The target is a serine/threonine protein kinase from Micromonospora, possibly a single domain of it: MVDLPLASAFTVFDDQDSGCLSYGVEDAGRRWFVKKATSVQARLSLVRAAHFHTAVQHPAIIRPARVLDRPDGPVLVYPWHDGTVLNQATRHDSNRAALARFQQLPLPEVEAAVTTILDAHVAVTAAGYVALDLYDGCFLYDFDSRRLWLVDLDEYRPGPFTLDADRLPGSRR

The starting binder is a nanobody, numbered sequentially like the target: QVQLVESGGGLVQAEGSLRLSCLVSGDTSDTVAMGWYRQAPGKQREFVARILNIGKTKYADSVRGRFTISKDNSKKTLYLQMGSLQPEDTAVYYCRLLDWDDYWGQGTQVTVSS

Co-folded model of the target and the binder:
């Protein structure tokens, strides 16, 4: 079991709308993104996310390194990746600037990132998961490395509605 | 195992000041952050200020420049210095401590008269 030194947290994300609480934590020179639920609904979403990550694997999809069992539900521990979120409906002022900056990149770089998104969603669909639209996921873009990552695929909504991932074919067996 | 007790609330005139305290008891070795939230009658609880264990702070826009969050680790106490108080600051103020769990105090009433 990896003991995470929570006292070294360098950032906290407290999204009341999602019912999740997340931290950036450093341990032995490595940084981690720790995500936990603060509501029953968010707890169910994290259980689904843990199952999603066992079923869907793609180089651009950040997978948890650990899933910790806690009395209030699972805690997902992801490797930290630098970048800026390009697409979120809430908390969106910095996202608008980041998206505008992304859209001004040279065309080959924009095309590479979009290709990554589409290719990752092929893997999602092949595993029997459904995305309501292209923006159901969270797109983390690192302008320095020109890398795009898909994160938080279970938590963010593009608006007041989202497709529930618990209708996967495996859930009927 | 962690308990939070707020104090320092009360009645104060507009433009006045108050200092809230939050005494922490129990094991704090895994503390990520501490903060203050407030809830006015009929409204949702809202963020006021937060301080990470490493010292970084964040404030709600509505209180930036007027409120200062700080902590004294030797006294296990979190503070909120509130200045230039306005009637809209009237609320119950709650102390929050984050580690692997999420702890809340019972709150202290702040009332700002016009």
């Amino acid at each position: 079991m990896v003991d995470l030194p929570l006292a070294s947290a360098f950032t906290v994300f407290d999204d009341q709308d999602s019912g999740c609480l997340s931290y950036g934590v450093e341990d032995a020179g490595r940084r981690w993104f720790v995500k936990k639920a603060t509501s029953v609904q968010a707890r169910l979403s994290l259980v689904r996310a843990a199952h999603f990550h066992t079923a869907v694997q793609h180089p651009a999809i950040i997978r948890p390194a650990r899933v910790l069992d806690r009395p209030d539900g699972p805690v997902l521990v992801y490797p930290w990746h630098d970048g800026t979120v390009l697409n979120q409906a809430t908390r969106h002022d910095s996202n608008r600037a980041a998206l505008a900056r992304f859209q001004q990149l040279p065309l080959p770089e924009v095309e590479a990132a979009v290709t990554t998104i589409l290719d990752a969603h092929v893997a999602v669909t092949a595993a029997g998961y459904v995305a309501l639209d292209l923006y159901d996921g969270c797109f983390l873009y690192d302008f320095d490395s020109r890398r795009l990552w898909l994160v938080d695929l279970d938590e963010y909504r593009p608006g007041p509605f989202t497709l529930d991932a618990d209708r996967l074919p495996g859930s009927r067996r | 195992q962690v308990q939070l007790v707020e104090s320092g609330g009360g009645l104060v005139q507009a433009e006045g000041s108050l200092r809230l305290s939050c005494l922490v008891s129990g094991d704090t070795s895994d503390t990520v952050a501490m903060g203050w939230y407030r809830q006015a009658p009929g409204k949702q609880r809202e963020f006021v200020a937060r301080i990470l264990n490493i010292g970084k702070t964040k404030y709600a826009d509505s209180v930036r420049g007027r409120f200062t969050i700080s902590k004294d680790n030797s006294k296990k106490t979190l503070y909120l210095q509130m200045g230039s108080l306005q009637p809209e600051d009237t609320a119950v103020y709650y102390c929050r401590l984050l580690d692997w769990d999420d702890y809340w105090g019972q709150g202290t009433q702040v009332t700002v008269s016009s």

All structures and changes in binding described here come from prediction, not measurement.

## Round 1: positions 30 and 100

Problem: With the starting nanobody as the reference, what is the effect of leucine in place of Asp30 (CDR1) and tyrosine in place of Trp100 (CDR3)?

Solution: The predicted effect is negative, so the reference stays. Asp30 rests against the target's Leu6, and Trp100 against its Leu4, Leu6, Leu68 and Arg70. The variant cannot be placed reliably. Tyrosine may cover this largely hydrophobic patch less fully, but either substitution could be responsible.

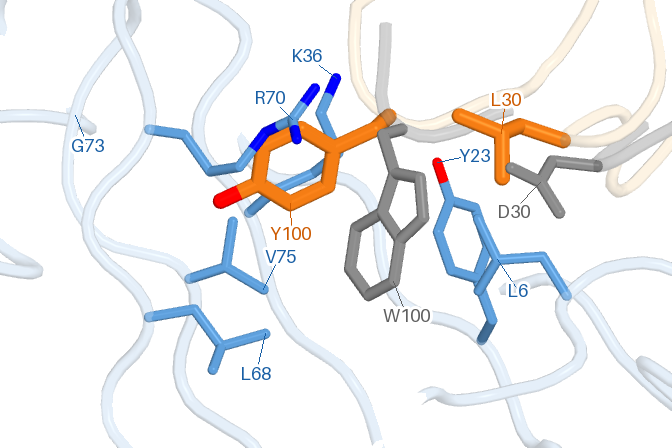
Tyr100 and Leu30 are overlaid on the earlier pose near target Leu6, Leu68 and Arg70, with old side chains gray, new ones orange and target residues blue. Here and below, any dashes link polar atoms that lie close in one sampled model; the text goes by what most predictions agree on, which may be fewer bonds.

## Round 2: positions 52 and 102

Problem: How does the nanobody fare with arginine in place of Leu52 (CDR2) and asparagine in place of Asp102 (CDR3)?

Solution: It is predicted to bind more weakly and is set aside. Leu52 lies against the target's strand residues Phe10 and Val12, while Asp102 only grazes its Lys36 and Thr38. The new pose is uncertain. A charge on that nonpolar strand surface is a plausible cause, though not an isolated one.

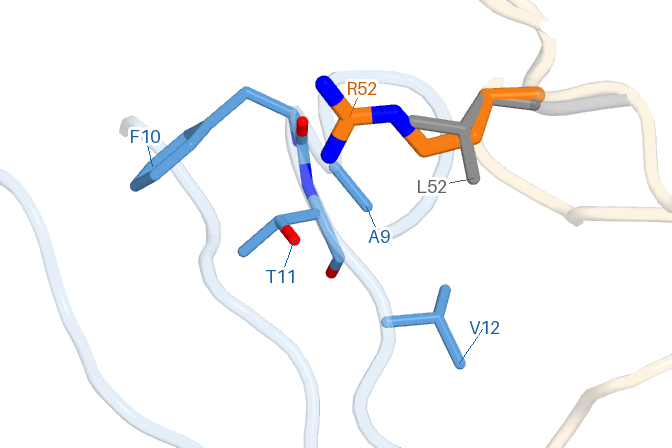
Arg52 is overlaid on the earlier pose near target Phe10 and Val12.

## Round 3: positions 29 and 101

Problem: What follows from asparagine in place of Ser29 (CDR1) and arginine in place of Asp101 (CDR3)?

Solution: Predicted affinity falls, and the reference stands. Ser29 only brushes the target's Ala7, whereas Asp101 forms a salt bridge with its Arg70. No dependable pose emerges. Reversing the charge could turn that attraction into repulsion, although the two substitutions cannot be separated here.

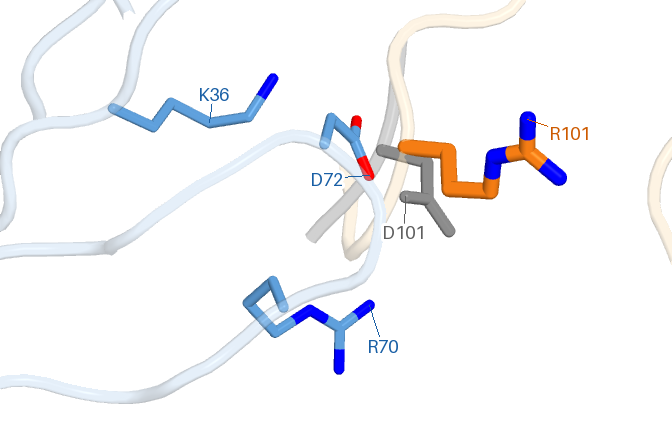
Arg101 is overlaid on the earlier pose near target Lys36, Arg70 and Asp72.

## Round 4: position 29

Problem: What does arginine in place of Ser29 do by itself?

Solution: Predicted binding is essentially unchanged, and the reference keeps serine. Both side chains make only glancing contact with the target's Ala7. The position probably sits at the rim of the interface, with room for a long, charged residue but little for it to grip.

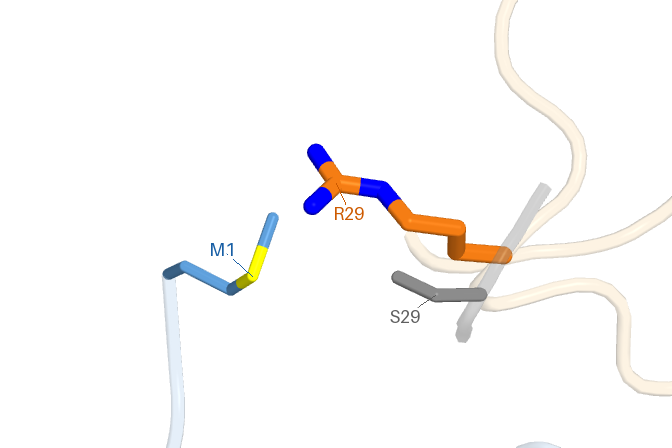
Arg29 is shown with target Met1.

## Round 5: positions 31 and 98

Problem: What happens with serine in place of Thr31 (CDR1) and glutamate in place of Leu98 (CDR3)?

Solution: The result is a predicted loss, and neither is kept. Thr31 skims the target's Leu6 and Ala7, and Leu98 makes hydrophobic contact with its Leu21. The variant's contacts are unresolved. Burying a carboxylate against leucine would be costly, but serine may contribute too.

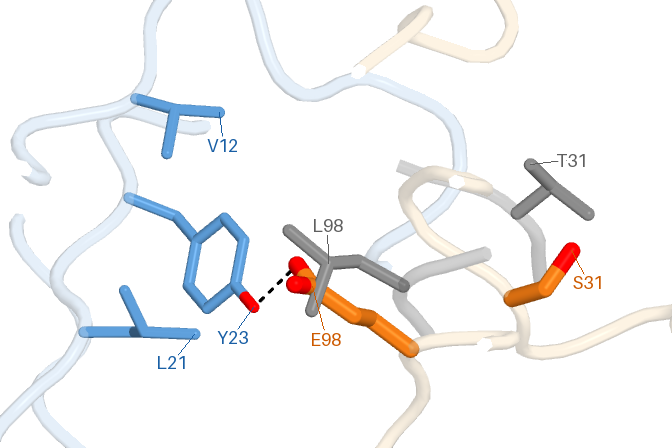
Glu98 and Ser31 are shown with target Val12, Leu21 and Tyr23.

## Round 6: position 101

Problem: How does isoleucine in place of Asp101 affect binding?

Solution: Predicted binding is reduced, so aspartate stays. The variant has no trustworthy pose, and isoleucine cannot form the salt bridge with the target's Arg70. That bridge seems worth more than relief from the like charge of the target's nearby Asp72, a reading that also fits round 3.

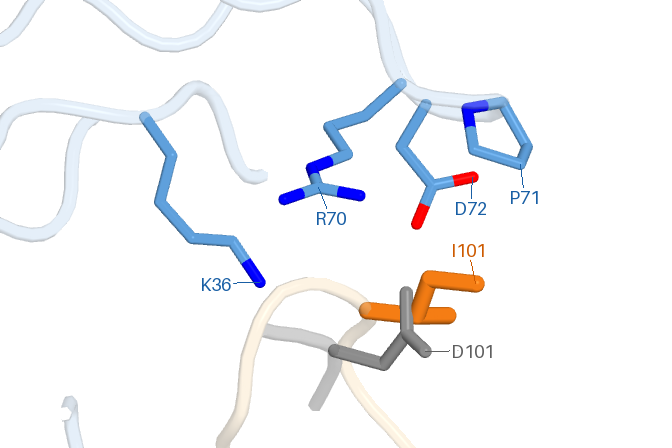
Ile101 is shown with target Lys36, Arg70 and Asp72.

## Round 7: positions 54 and 102

Problem: What comes of valine in place of Ile54 (CDR2) and histidine in place of Asp102?

Solution: Predicted affinity falls, and the pair is dropped. Ile54 sits against the target's Ser8 and Phe10, and valine offers one carbon less to cover them. Histidine removes a negative charge near the target's Lys36. Either could matter, and the pose is too uncertain to say which.

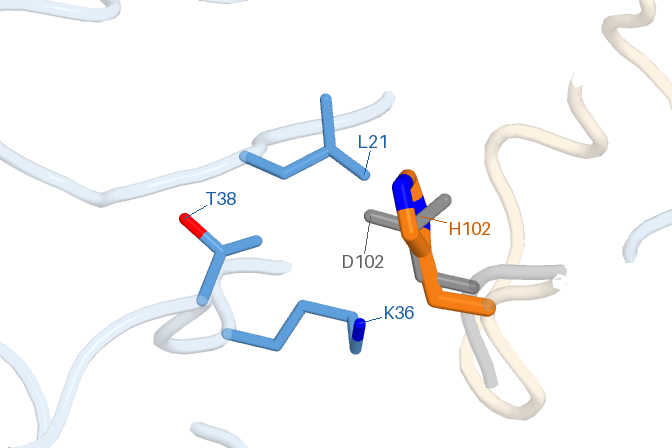
His102 is overlaid on the earlier pose near target Leu21, Lys36 and Thr38.

## Round 8: positions 100 and 102

Problem: What is the effect of glutamine in place of Trp100 and tryptophan in place of Asp102?

Solution: It is negative in the prediction, leaving the reference as it is. The variant finds no settled position. Polar glutamine is probably a poor stand-in for the broad ring among the target's Leu4, Leu6 and Leu68, though added bulk near its Lys36 and Thr38 could also hurt.

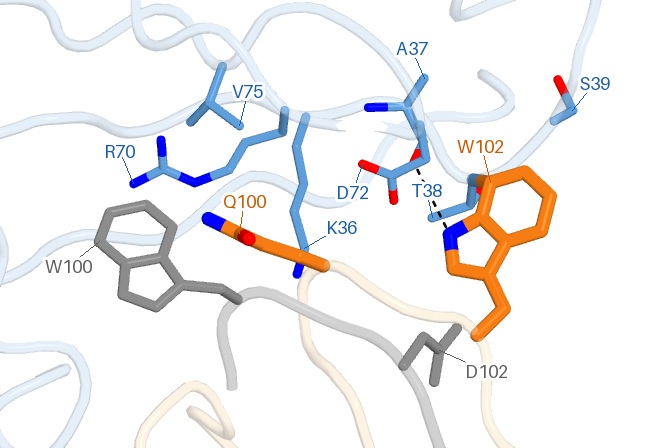
Gln100 and Trp102 are shown with target Lys36, Thr38, Arg70 and Val75.

## Round 9: position 98

Problem: How does threonine in place of Leu98 fare?

Solution: This variant is predicted to bind more weakly and is not adopted. Its pose is unclear, but threonine is shorter and more polar than the leucine that meets the target's Leu21. Together with round 5, this suggests that the position needs a sizeable nonpolar side chain.

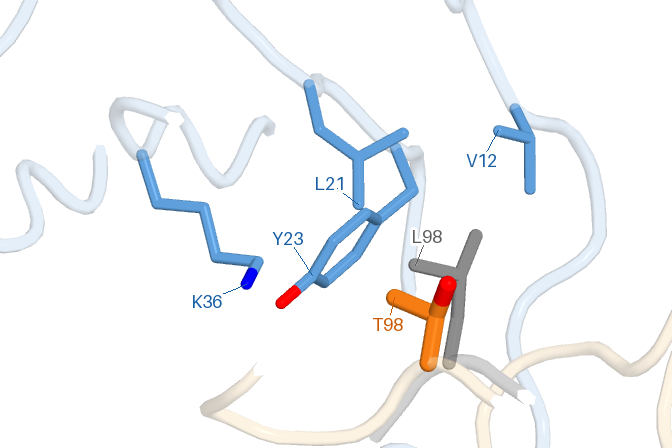
Thr98 is shown with target Val12, Leu21, Tyr23 and Lys36.

## Round 10: positions 30 and 99

Problem: What results from tryptophan in place of Asp30 and tyrosine in place of Asp99 (CDR3)?

Solution: There is a predicted loss, and the reference holds. Asp30 touches the target's Leu6, and the backbone of Asp99 hydrogen-bonds to its Tyr23. Two large rings might crowd this region, but without a reliable pose that is conjecture.

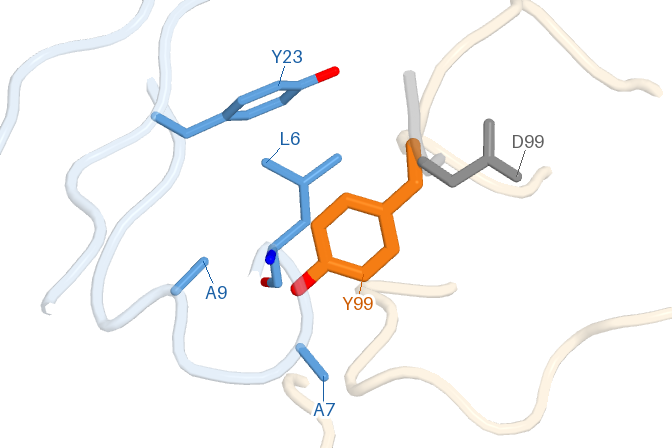
Tyr99 is overlaid on the earlier pose near target Leu6, Ala9 and Tyr23.

## Round 11: position 53

Problem: What does aspartate in place of Asn53 (CDR2) do?

Solution: Predicted binding is reduced, so the substitution is discarded. Asn53 touches the target's helical Ala7 and hydrogen-bonds to its backbone, while the variant's contacts cannot be established. Aspartate is nearly the same shape, so its negative charge may be the difficulty, perhaps beside a backbone carbonyl.

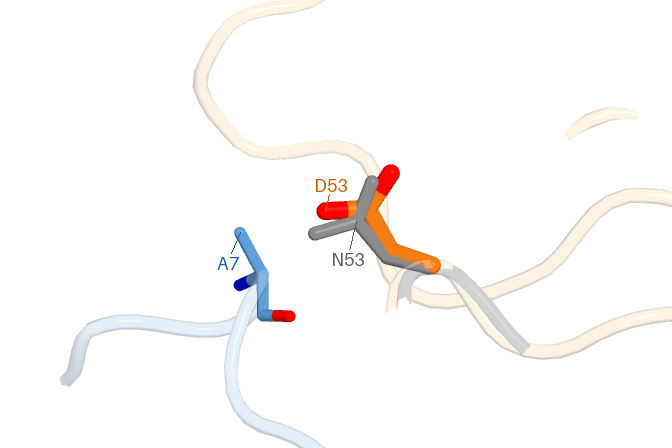
Asp53 is overlaid on the earlier pose near target Ala7.

## Round 12: positions 98 and 99

Problem: What happens with phenylalanine in place of Leu98 and threonine in place of Asp99?

Solution: Predicted binding is improved, and this variant becomes the reference. Where Leu98 meets only the target's Leu21, Phe98 spans its Val12, Leu21 and Tyr23. Thr99 keeps the backbone hydrogen bond to Tyr23, and the nanobody's Trp100 gains contact with the target's Val34. Fuller hydrophobic coverage is a likely explanation and fits rounds 5 and 9, although threonine may share the credit.

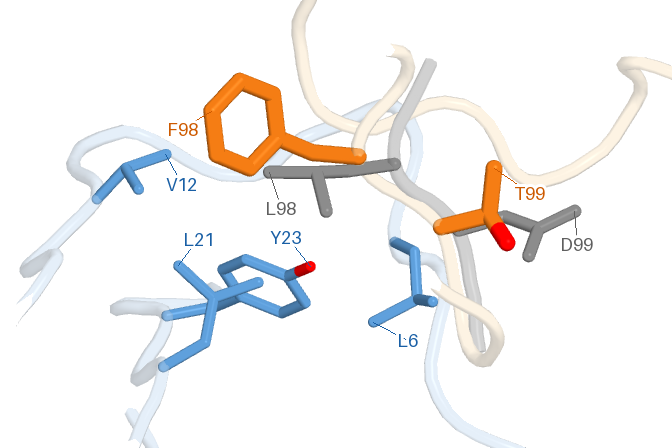
Phe98 and Thr99 are shown with target Val12, Leu21 and Tyr23.

## Round 13: position 53

Problem: On this reference, what is the effect of serine in place of Asn53?

Solution: The predicted effect is positive, and Ser53 is carried forward. Serine still touches the target's Ala7 but loses the hydrogen bond to its backbone, and the nanobody's Trp100 loses the target's Val34. The contacts do not explain the gain. They do suggest that the hydrogen bond is dispensable, which points to charge as the trouble in round 11.

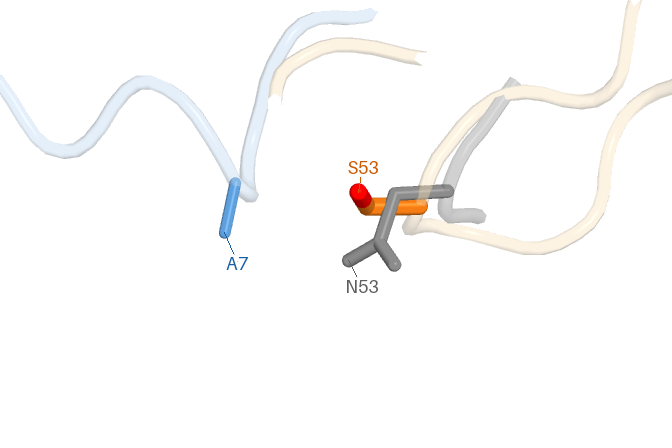
Ser53 is shown with target Ala7.

## Round 14: positions 31 and 33

Problem: What follows from valine in place of Thr31 and glycine in place of Ala33, both in CDR1?

Solution: Predicted affinity rises, and both join the reference. Thr31 only skims the target's Leu6 and Ala7, but Val31 forms a backbone-to-backbone hydrogen bond with Ala7. Gly33 gives up alanine's faint contact with the target's Val12. The nanobody's Asp30 now also touches the target's Pro5 and hydrogen-bonds to the backbone of Leu6. The loop appears to settle closer to the target's helix, through either substitution or both.

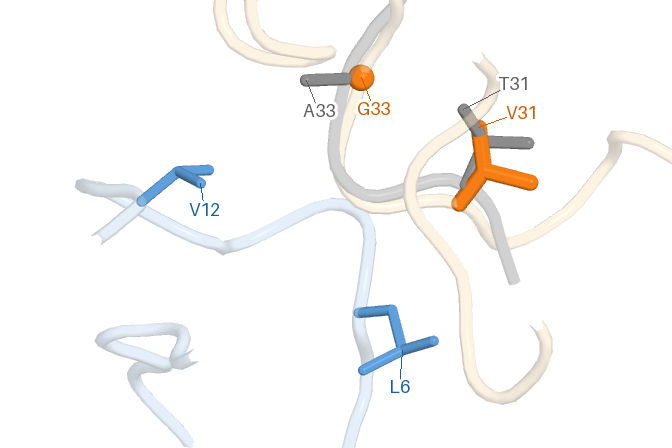
Val31 and Gly33 are shown with target Leu6 and Val12.

## Round 15: positions 30 and 102

Problem: How does the nanobody fare with lysine in place of Asp30 and tyrosine in place of Asp102?

Solution: It is predicted to bind far more weakly, and the reference stays. By now Asp30 hydrogen-bonds to the backbone of the target's Leu6 and Ala7, and Asp102 rests against its Thr38. The variant has no credible pose. Lysine cannot accept hydrogen bonds as aspartate does, which may explain the loss, though tyrosine's bulk could also be responsible.

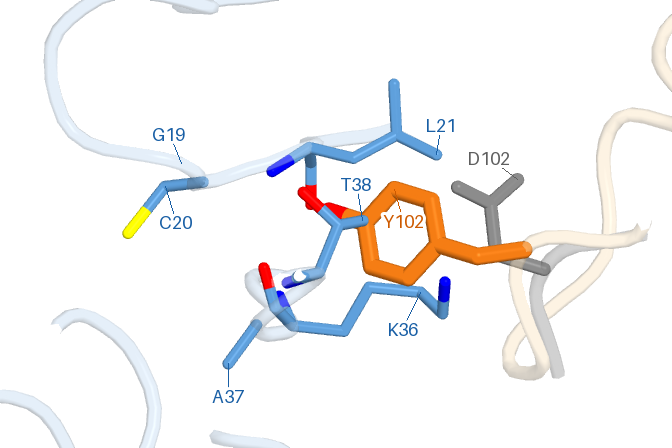
Tyr102 is overlaid on the earlier pose near target Leu21, Lys36 and Thr38.

## Round 16: positions 32 and 53

Problem: What comes of phenylalanine in place of Val32 (CDR1) and alanine in place of Ser53?

Solution: A large predicted loss follows, and neither is retained. Val32 nestles among the target's Leu6, Ala9 and Tyr23, and Ser53 touches its Ala7. The new pose is undetermined. Phenylalanine may overfill valine's niche, but the missing serine hydroxyl could matter too.

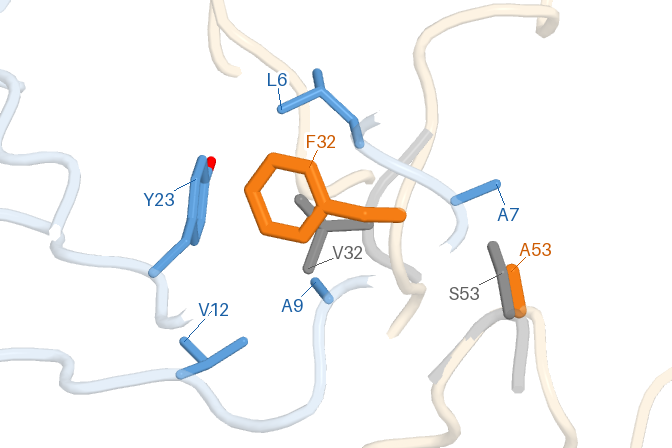
Phe32 and Ala53 are overlaid on the earlier pose near target Leu6, Ala7, Ala9 and Tyr23.

## The final design and what the target favors

The best design is the reference from round 14, carrying Val31, Gly33, Ser53, Phe98 and Thr99: QVQLVESGGGLVQAEGSLRLSCLVSGDTSDVVGMGWYRQAPGKQREFVARILSIGKTKYADSVRGRFTISKDNSKKTLYLQMGSLQPEDTAVYYCRLFTWDDYWGQGTQVTVSS

It is predicted to bind far more tightly than the start, and its modelled interface is moderately confident.

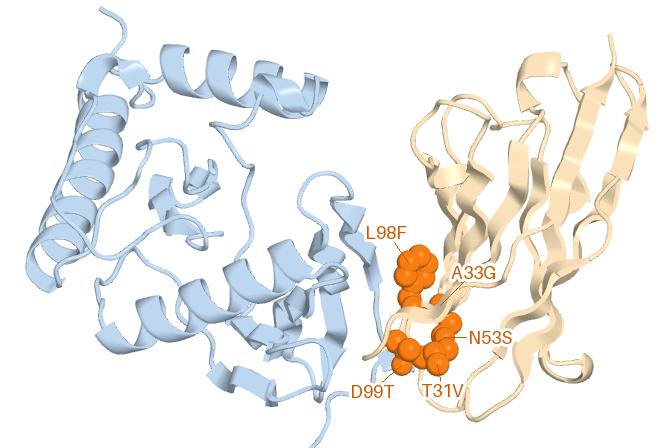
The whole final complex shows the target in pale blue and the binder in pale orange, with side chains that differ from the start as orange spheres.

The predictions favor hydrophobic coverage of the target's strands and neighboring leucines. In CDR3, the nanobody's Phe98 covers the target's Val12, Leu21 and Tyr23, and Trp100 covers its Leu4, Leu6, Leu68, Arg70 and Val75. In CDR2, Leu52 and Ile54 meet the target's Phe10. Along the target's short helix, compact residues appear to suit best: the nanobody's Asp30 and Val31 supply hydrogen bonds to the target's backbone, with Val32 and neutral Ser53 close alongside.

Polar anchors complete the modelled interface. The nanobody's Asp101 pairs with the target's Arg70, and its Tyr37 and Arg96, never varied, hold the target's Asp14. Position 29 tolerates arginine without predicted benefit.

The clearest things to avoid, each tested alone, are a small polar residue at binder position 98, a negative charge at 53 and giving up the acid at 101. Paired substitutions argue more tentatively against shrinking Trp100 or Ile54, charging position 52, enlarging Val32, or replacing Asp30 or Asp102.